# Substitutions in a minibinder against a bacterial repeat domain

The target is a bacterial repeat domain-containing protein from Albitalea terrae, and the sequence used may be a single domain of it. The site consists mainly of β-strands rich in threonine and valine, with an isoleucine, a lysine and a few bordering loops.

Target sequence: MAASCGGGGSDAGSPPFGTAGSGGLSPTKPTTPTSGTQALTVTVIGSGSVISSPAGVNCTSVCTTSFSRGTLVQLTATPGTGVTFSGWTGDCTGQSCSVSMTTDHKVVATFQ

Starting binder, 67 residues: SSSDGGSSADNIRFLRMVVRLLLRRVKNNPRARRRIRRIAREAIRRKPSDEELIRVIERLIEIVRSA

Backbone model:
């Protein structure tokens, strides 16, 4: 009796189950301050966003994020539709921003 | 000027800088400017922690967006 069940079928491509991704090396915990971390506070004035390298900041209004002590963080400002980037203030000035996380830092990105 | 990171004094200095930037964006709205100044003074009196600083700034940004 060839009782091949028509089972298996409706979703034959096993979807990669993209649960909140825990690969054994990736931390799954939220960014929390731990021993040996420093806080970076980013404020966005106007319509735009700020993204960091290494990843940790993705901010459209005001955010605080922790980085390991000594991390060099580069911030990139991306203007929203119809505005331009006016510059950095706070611990950064001018048109580019890079801070070493040897202490807490606070910066403002302004879009007009 | 303590050397060990963001004390409430650093938070107050940062808040004052943010307020100056926000007031320039609403110079034609005296009611919004007055509300921004009032909220900032109250926050400064409380010597805001980092978490309170974030909440105050977010509220001020909303006022500017609505003005």
């Amino acid at each position: 009796m060839a009782a091949s069940c028509g089972g298996g079928g409706s979703d034959a491509g096993s979807p990669p189950f993209g649960t909140a991704g825990s690969g054994g090396l990736s931390p799954t915990k939220p960014t929390t301050p731990t021993s040996g971390t420093q806080a970076l506070t980013v404020t966005v004035i106007g319509s735009g966003s700020v993204i960091s390298s290494p990843a940790g900041v993705n901010c459209t209004s005001v955010c605080t994020t922790s980085f390991s002590r000594g991390t060099l963080v580069q911030l990139t400002a991306t203007p929203g539709t119809g505005v331009t980037f006016s510059g950095w203030t706070g611990d950064c000035t001018g048109q580019s921003c890079s801070v070493s996380m040897t202490t807490d830092h606070k910066v403002v990105a302004t879009f007009q | 000027s303590s050397s060990d990171g963001g004390s409430s004094a650093d938070n107050i200095r940062f808040l004052r800088m943010v307020v100056r930037l926000l007031l320039r964006r609403v110079k034609n709205n005296p009611r919004a400017r007055r509300r921004i100044r009032r909220i900032a003074r109250e926050a400064i009196r409380r010597k805001p922690s980092d978490e309170e600083l974030i909440r105050v700034i977010e509220r001020l940004i909303e006022i500017v967006r609505s003005a």

All structures and effects on binding described here are computational predictions, not measurements. Each step applies substitutions to the best design so far, the incumbent, and is ranked against it. The starting binder meets the site through helices 1 and 3.

## The strand face under helices 1 and 3

Step 1 changes V to I at position 18 and E to Q at position 58, and the variant ranks about level with the starting design. On helix 1, I18 keeps the contact with target T43 and also reaches target V108. On helix 3, Q58 rests on target V62 as the glutamate does, so the charge appears dispensable.

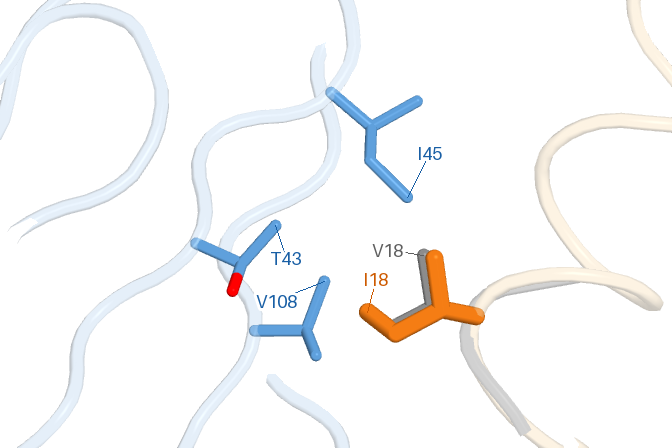
V to I at position 18 beside target T43, I45 and V108, with the old side chain gray, the new one orange and target residues blue. Only one of the repeated predictions is pictured each time, with dashes for its possible hydrogen bonds; some don't hold up in repeat predictions, and the text doesn't count them.

In step 2, E to A at position 51 and I to T at position 54 leave the rank essentially unchanged. Position 51 has no stable target contact in either form. Binder I54 lies against target V62 and T64; threonine keeps the first contact and hydrogen bonds to T64, which may offset its smaller nonpolar surface.

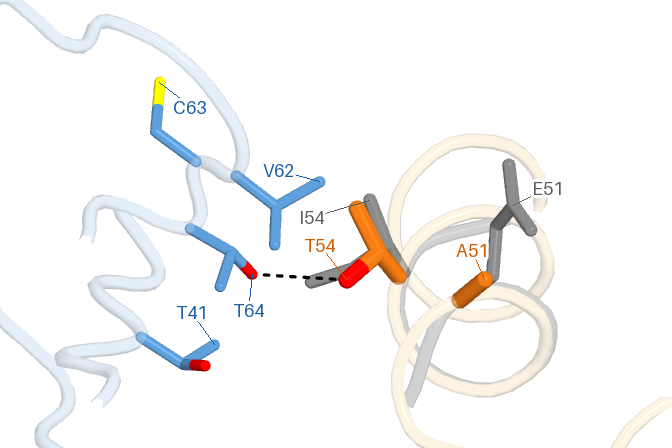
I to T at position 54 and E to A at position 51, with target T41, V62, C63 and T64.

Step 3 pairs L to V at position 22 with I to F at position 54 and ranks lower. The shorter V22 still meets target I45, while F54 adds target C63 to V62 and T64. Looser packing at 22 or an awkward ring at 54 could be responsible, but the contacts do not settle this.

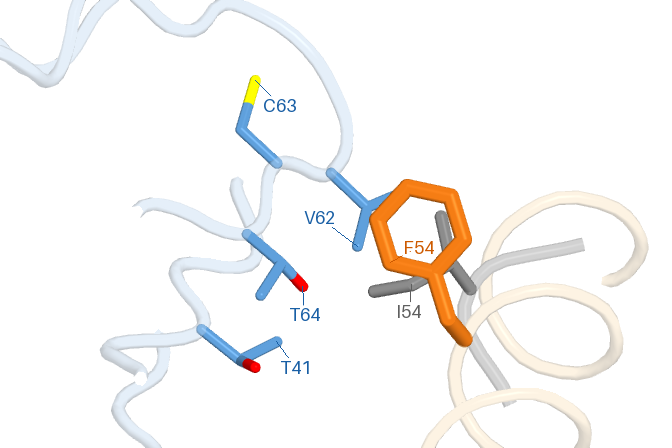
I to F at position 54, with target T41, V62, C63 and T64.

With M to E at position 17 and L to R at position 53, step 4 ranks far lower. Binder M17 covers target T89 and G90, whereas E17 only grazes T89. R53 retains the leucine's contact with target K106 and hydrogen bonds to target T41, but it sets a positive charge beside that lysine. Lost packing and repulsion are both plausible costs.

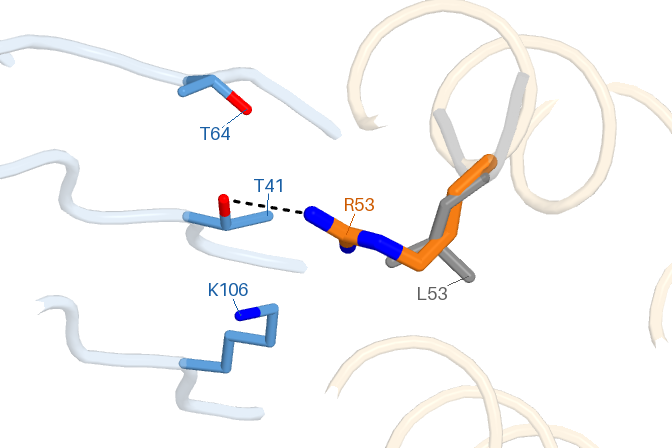
L to R at position 53, with target T41, T64 and K106.

Step 5, N to L at position 11 and V to L at position 18, ranks lower. Binder N11 hydrogen bonds to target K106, which a leucine side chain can only lean against. L18 extends from target T43 to I45 and V108, yet binder L53 loses contact with K106. The wider nonpolar coverage apparently fails to compensate for the changes around the lysine.

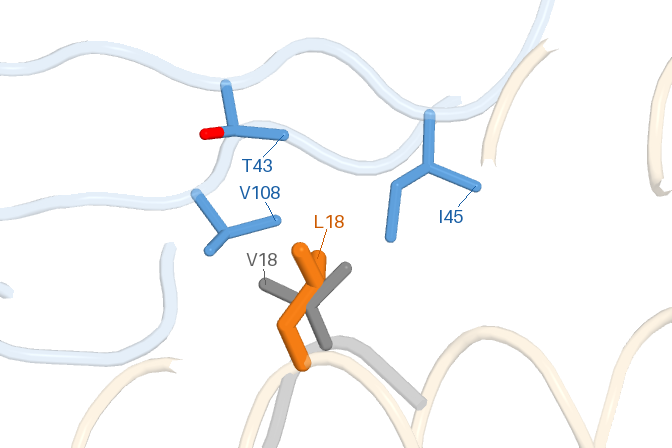
V to L at position 18, with target T43, I45 and V108.

## Around target I45 and V62

Step 6 substitutes R to M at position 25 and I to S at position 61, and the result ranks lower. Binder R25 lies along target I45 and hydrogen bonds to the backbone of target F111; methionine touches I45 and G46 without that bond. At position 61, isoleucine contacts target S61, while the small serine merely brushes target V44. Either loss could matter.

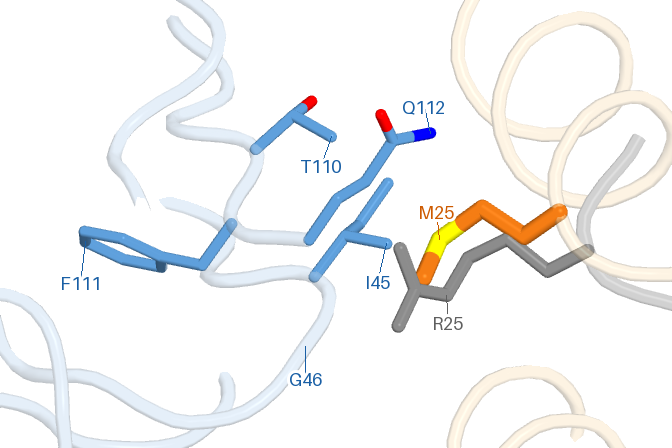
R to M at position 25, with target I45, G46 and F111.

The rank holds about steady in step 7, with I to N at position 54 and E to I at position 58. Like threonine earlier, N54 keeps target V62 and hydrogen bonds to target T64. I58 stays on V62, and binder M17 gains target V108. Both substituted positions seem to accept polar or nonpolar side chains.

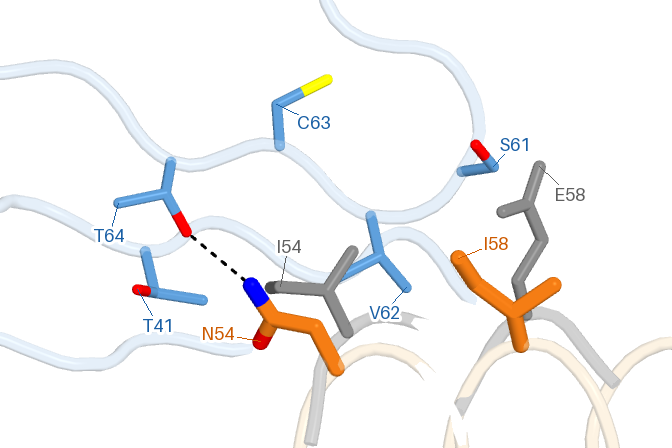
I to N at position 54 and E to I at position 58, with target S61, V62 and T64.

Step 8 introduces V to M at position 18 and L to M at position 21, and it ranks far lower. M18 adds target I45 and V108 to T43, and M21 meets I45 and V108 just as leucine does. The contacts alone do not explain the drop; flexible methionines may fit this surface less well than branched side chains.

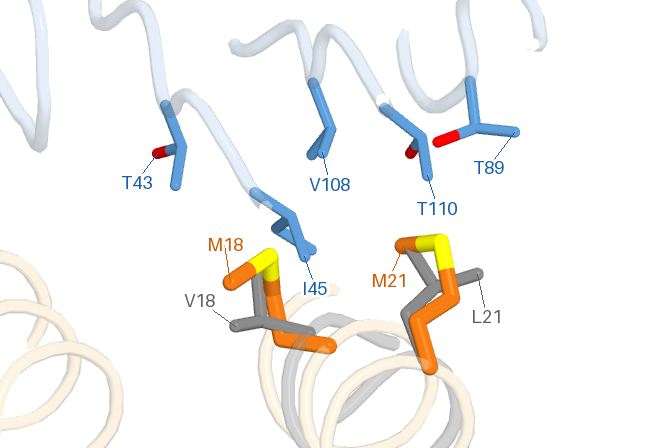
L to M at position 21 and V to M at position 18, with target T43, I45 and V108.

In step 9, R to Y at position 25 and E to D at position 58 roughly tie with the incumbent. Y25 gives up the bond to target F111 but lies against target I45, G46 and Q112. D58 remains on target V62, and binder L21 gains target T89. The backbone bond thus appears replaceable, perhaps by broader packing.

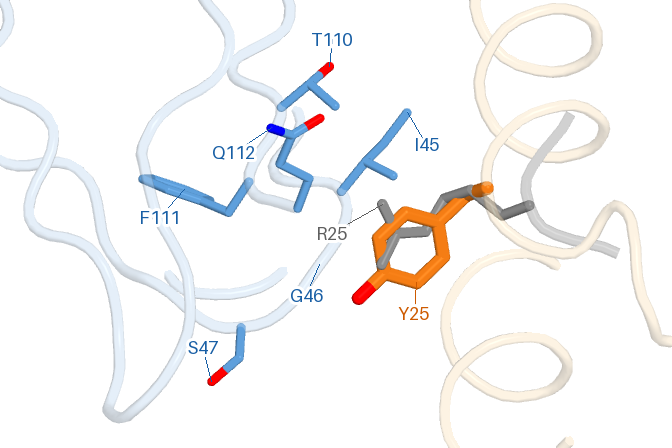
R to Y at position 25, with target I45, G46, F111 and Q112.

## The N-terminal loop and the contacts along helix 1

Step 10 changes D to T at position 4, G to P at position 5 and G to A at position 6, with no appreciable shift in rank. These loop positions make no lasting target contact before or after. The starting design is still the incumbent.

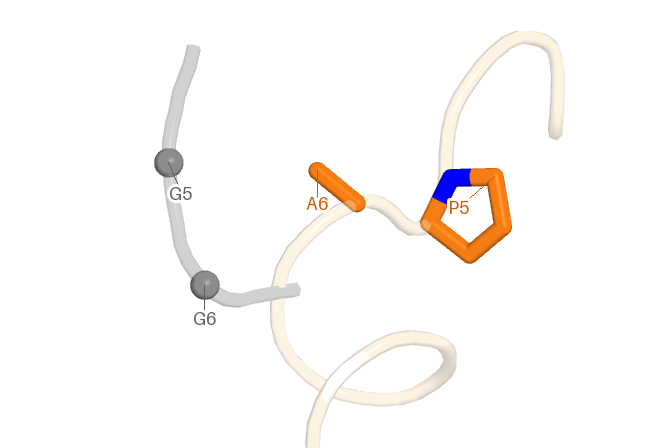
G to A at position 6 and G to P at position 5, with the old binder overlaid on the new pose and no target residue near enough to draw.

Step 11 combines F to L at position 14, V to N at position 18 and L to K at position 53, and ranks far lower. In the incumbent, F14 spans target K106, V107 and V108, V18 meets target T43, and L53 flanks K106. The variant cannot be placed reliably on the target, so its contacts are unknown. Reduced nonpolar surface and a positive charge near K106 are possible causes.

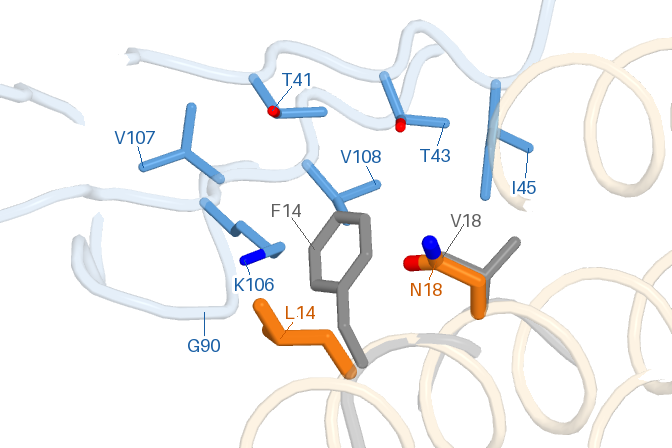
F to L at position 14 and V to N at position 18, overlaid on the earlier design's pose, with target T43, K106, V107 and V108.

F to M at position 14 and L to N at position 53, in step 12, also rank far lower. M14 keeps target K106 and V108 but loses V107, and N53 has no persistent contact. Binder N11 also loses its hydrogen bond to K106, suggesting that the contacts around this lysine support one another.

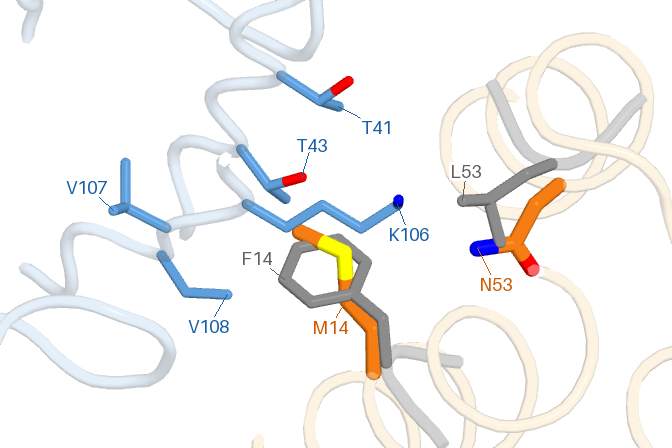
F to M at position 14 and L to N at position 53, with target K106, V107 and V108.

Step 13 makes M to L at position 17 and R to Q at position 25; the variant ranks higher and becomes the incumbent. L17 keeps target T89 and trades G90 for V108, while Q25 stays on target I45 without the bond to F111. Leucine against valine is a plausible nonpolar gain, although this step does not separate the two substitutions.

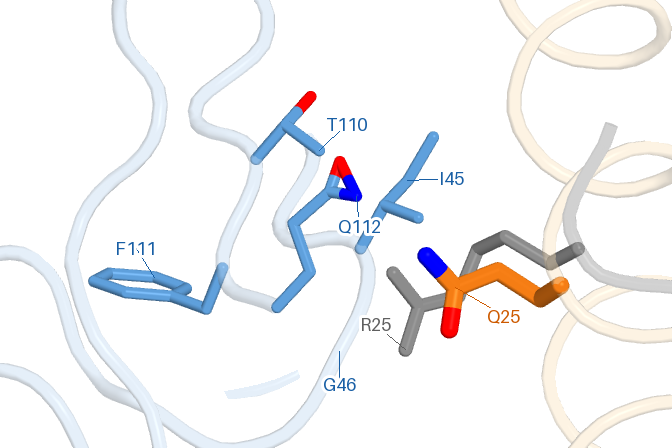
R to Q at position 25, with target I45, G46 and F111.

In step 14, D to F at position 10 and F to I at position 14 rank far lower than the new incumbent. Binder D10 forms a salt bridge with target K106, which F10 replaces with simple packing. I14 reaches only K106, losing target V107 and V108, and binder L21 also loses V108. A new salt bridge from binder D50 to K106 evidently does not make up the difference.

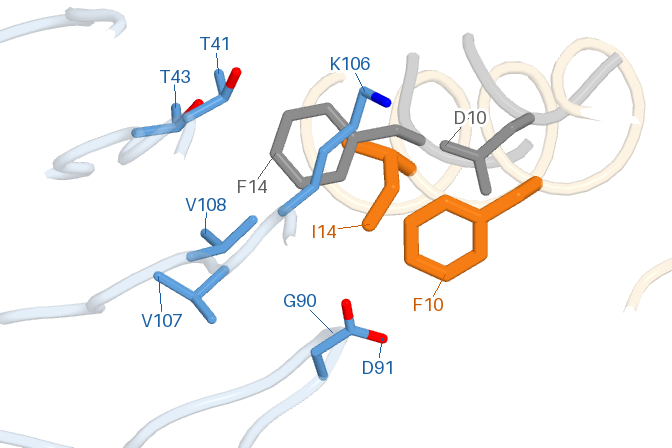
F to I at position 14 and D to F at position 10, with target K106, V107 and V108.

## The interface rim and neighboring loops

Step 15 brings S to N at position 2, K to G at position 47 and E to A at position 58. It ranks higher, and all three are carried forward. Neither loop position holds a target contact before or after, and A58 only skims target V62, where the glutamate rests. These contacts offer no clear reason for the gain.

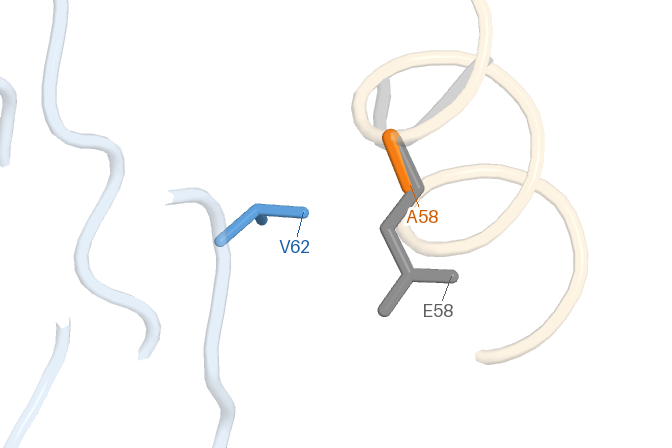
E to A at position 58, with target V62.

Step 16, G to D at position 5 and Q to R at position 25, ranks about the same and is not kept. Position 5 remains out of steady contact, and binder F14 gains target T43. In this incumbent Q25 both touches target I45 and bonds to the F111 backbone, as R25 does. Their similarity hints that L17 matters more in step 13, though it is never tested alone.

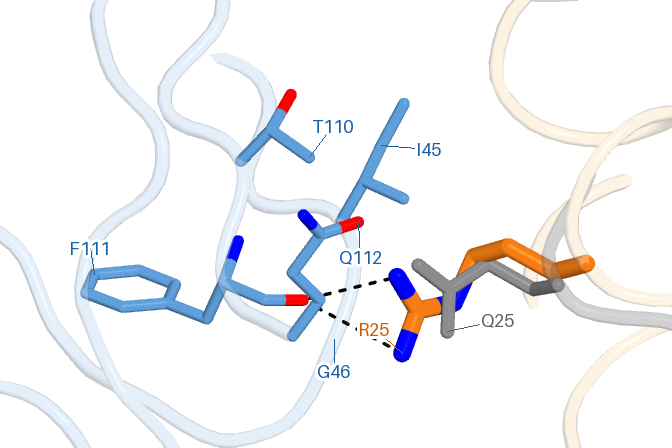
Q to R at position 25, with target I45, G46 and F111.

With N to D at position 2, I to F at position 61 and R to K at position 65, step 17 ranks far lower. Position 2 still has no stable contact. Binder I61 sits on target S61 and V62, whereas F61 leaves V62 and reaches target T43 and I45. K65 lacks the arginine's hydrogen bond to the target T60 backbone, and binder Q25 loses its bond to F111. The bulky ring, the shorter lysine or both may unsettle this edge.

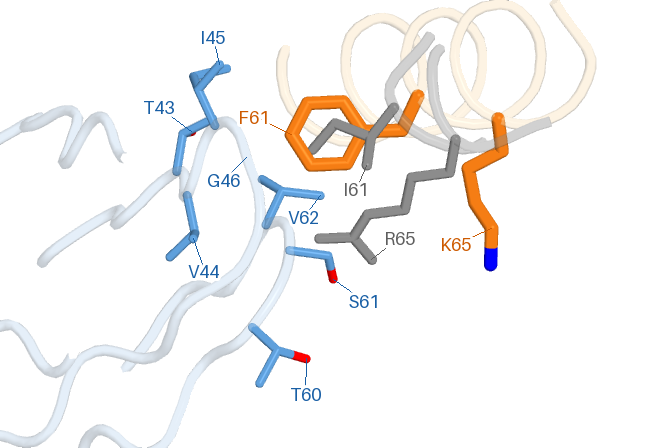
I to F at position 61 and R to K at position 65, with target T43, I45, T60, S61 and V62.

## The complete interface

The best design is the incumbent from step 15, which ranks far higher than the start and has a confidently predicted interface. Its new residues are N2, L17, Q25, G47 and A58.

Final sequence: SNSDGGSSADNIRFLRLVVRLLLRQVKNNPRARRRIRRIAREAIRRGPSDEELIRVIARLIEIVRSA

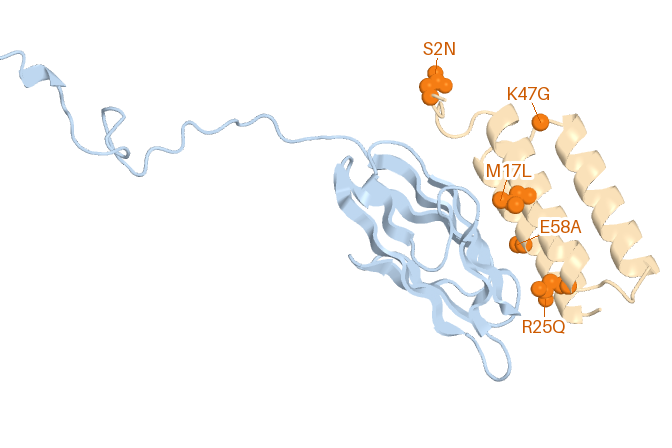
The final complex, with the target pale blue, the binder pale orange and side chains that differ from the start as orange spheres.

The predictions favor a nonpolar helix 1 face: phenylalanine at binder position 14 across target K106 to V108, and branched L17, V18, L21 and L22 over target T43, I45, T89 and V108. Around target K106, they favor an acid at binder position 10, a hydrogen-bonding amide at 11 and leucine at 53. At the rim, the preferred design has isoleucine at 61 and reaches the target backbone through arginine at 65 and glutamine at 25, where arginine does about as well. Position 54 accepts isoleucine or a small polar partner for target T64, and position 58 tolerates varied side chains.

The features to avoid, each seen only alongside other substitutions, are a smaller residue at 14, a polar or positive one at 53, an acid at 17, paired methionines at 18 and 21, phenylalanine at 54 or 61, and serine at 61. Reaching more target residues does not by itself improve predicted binding.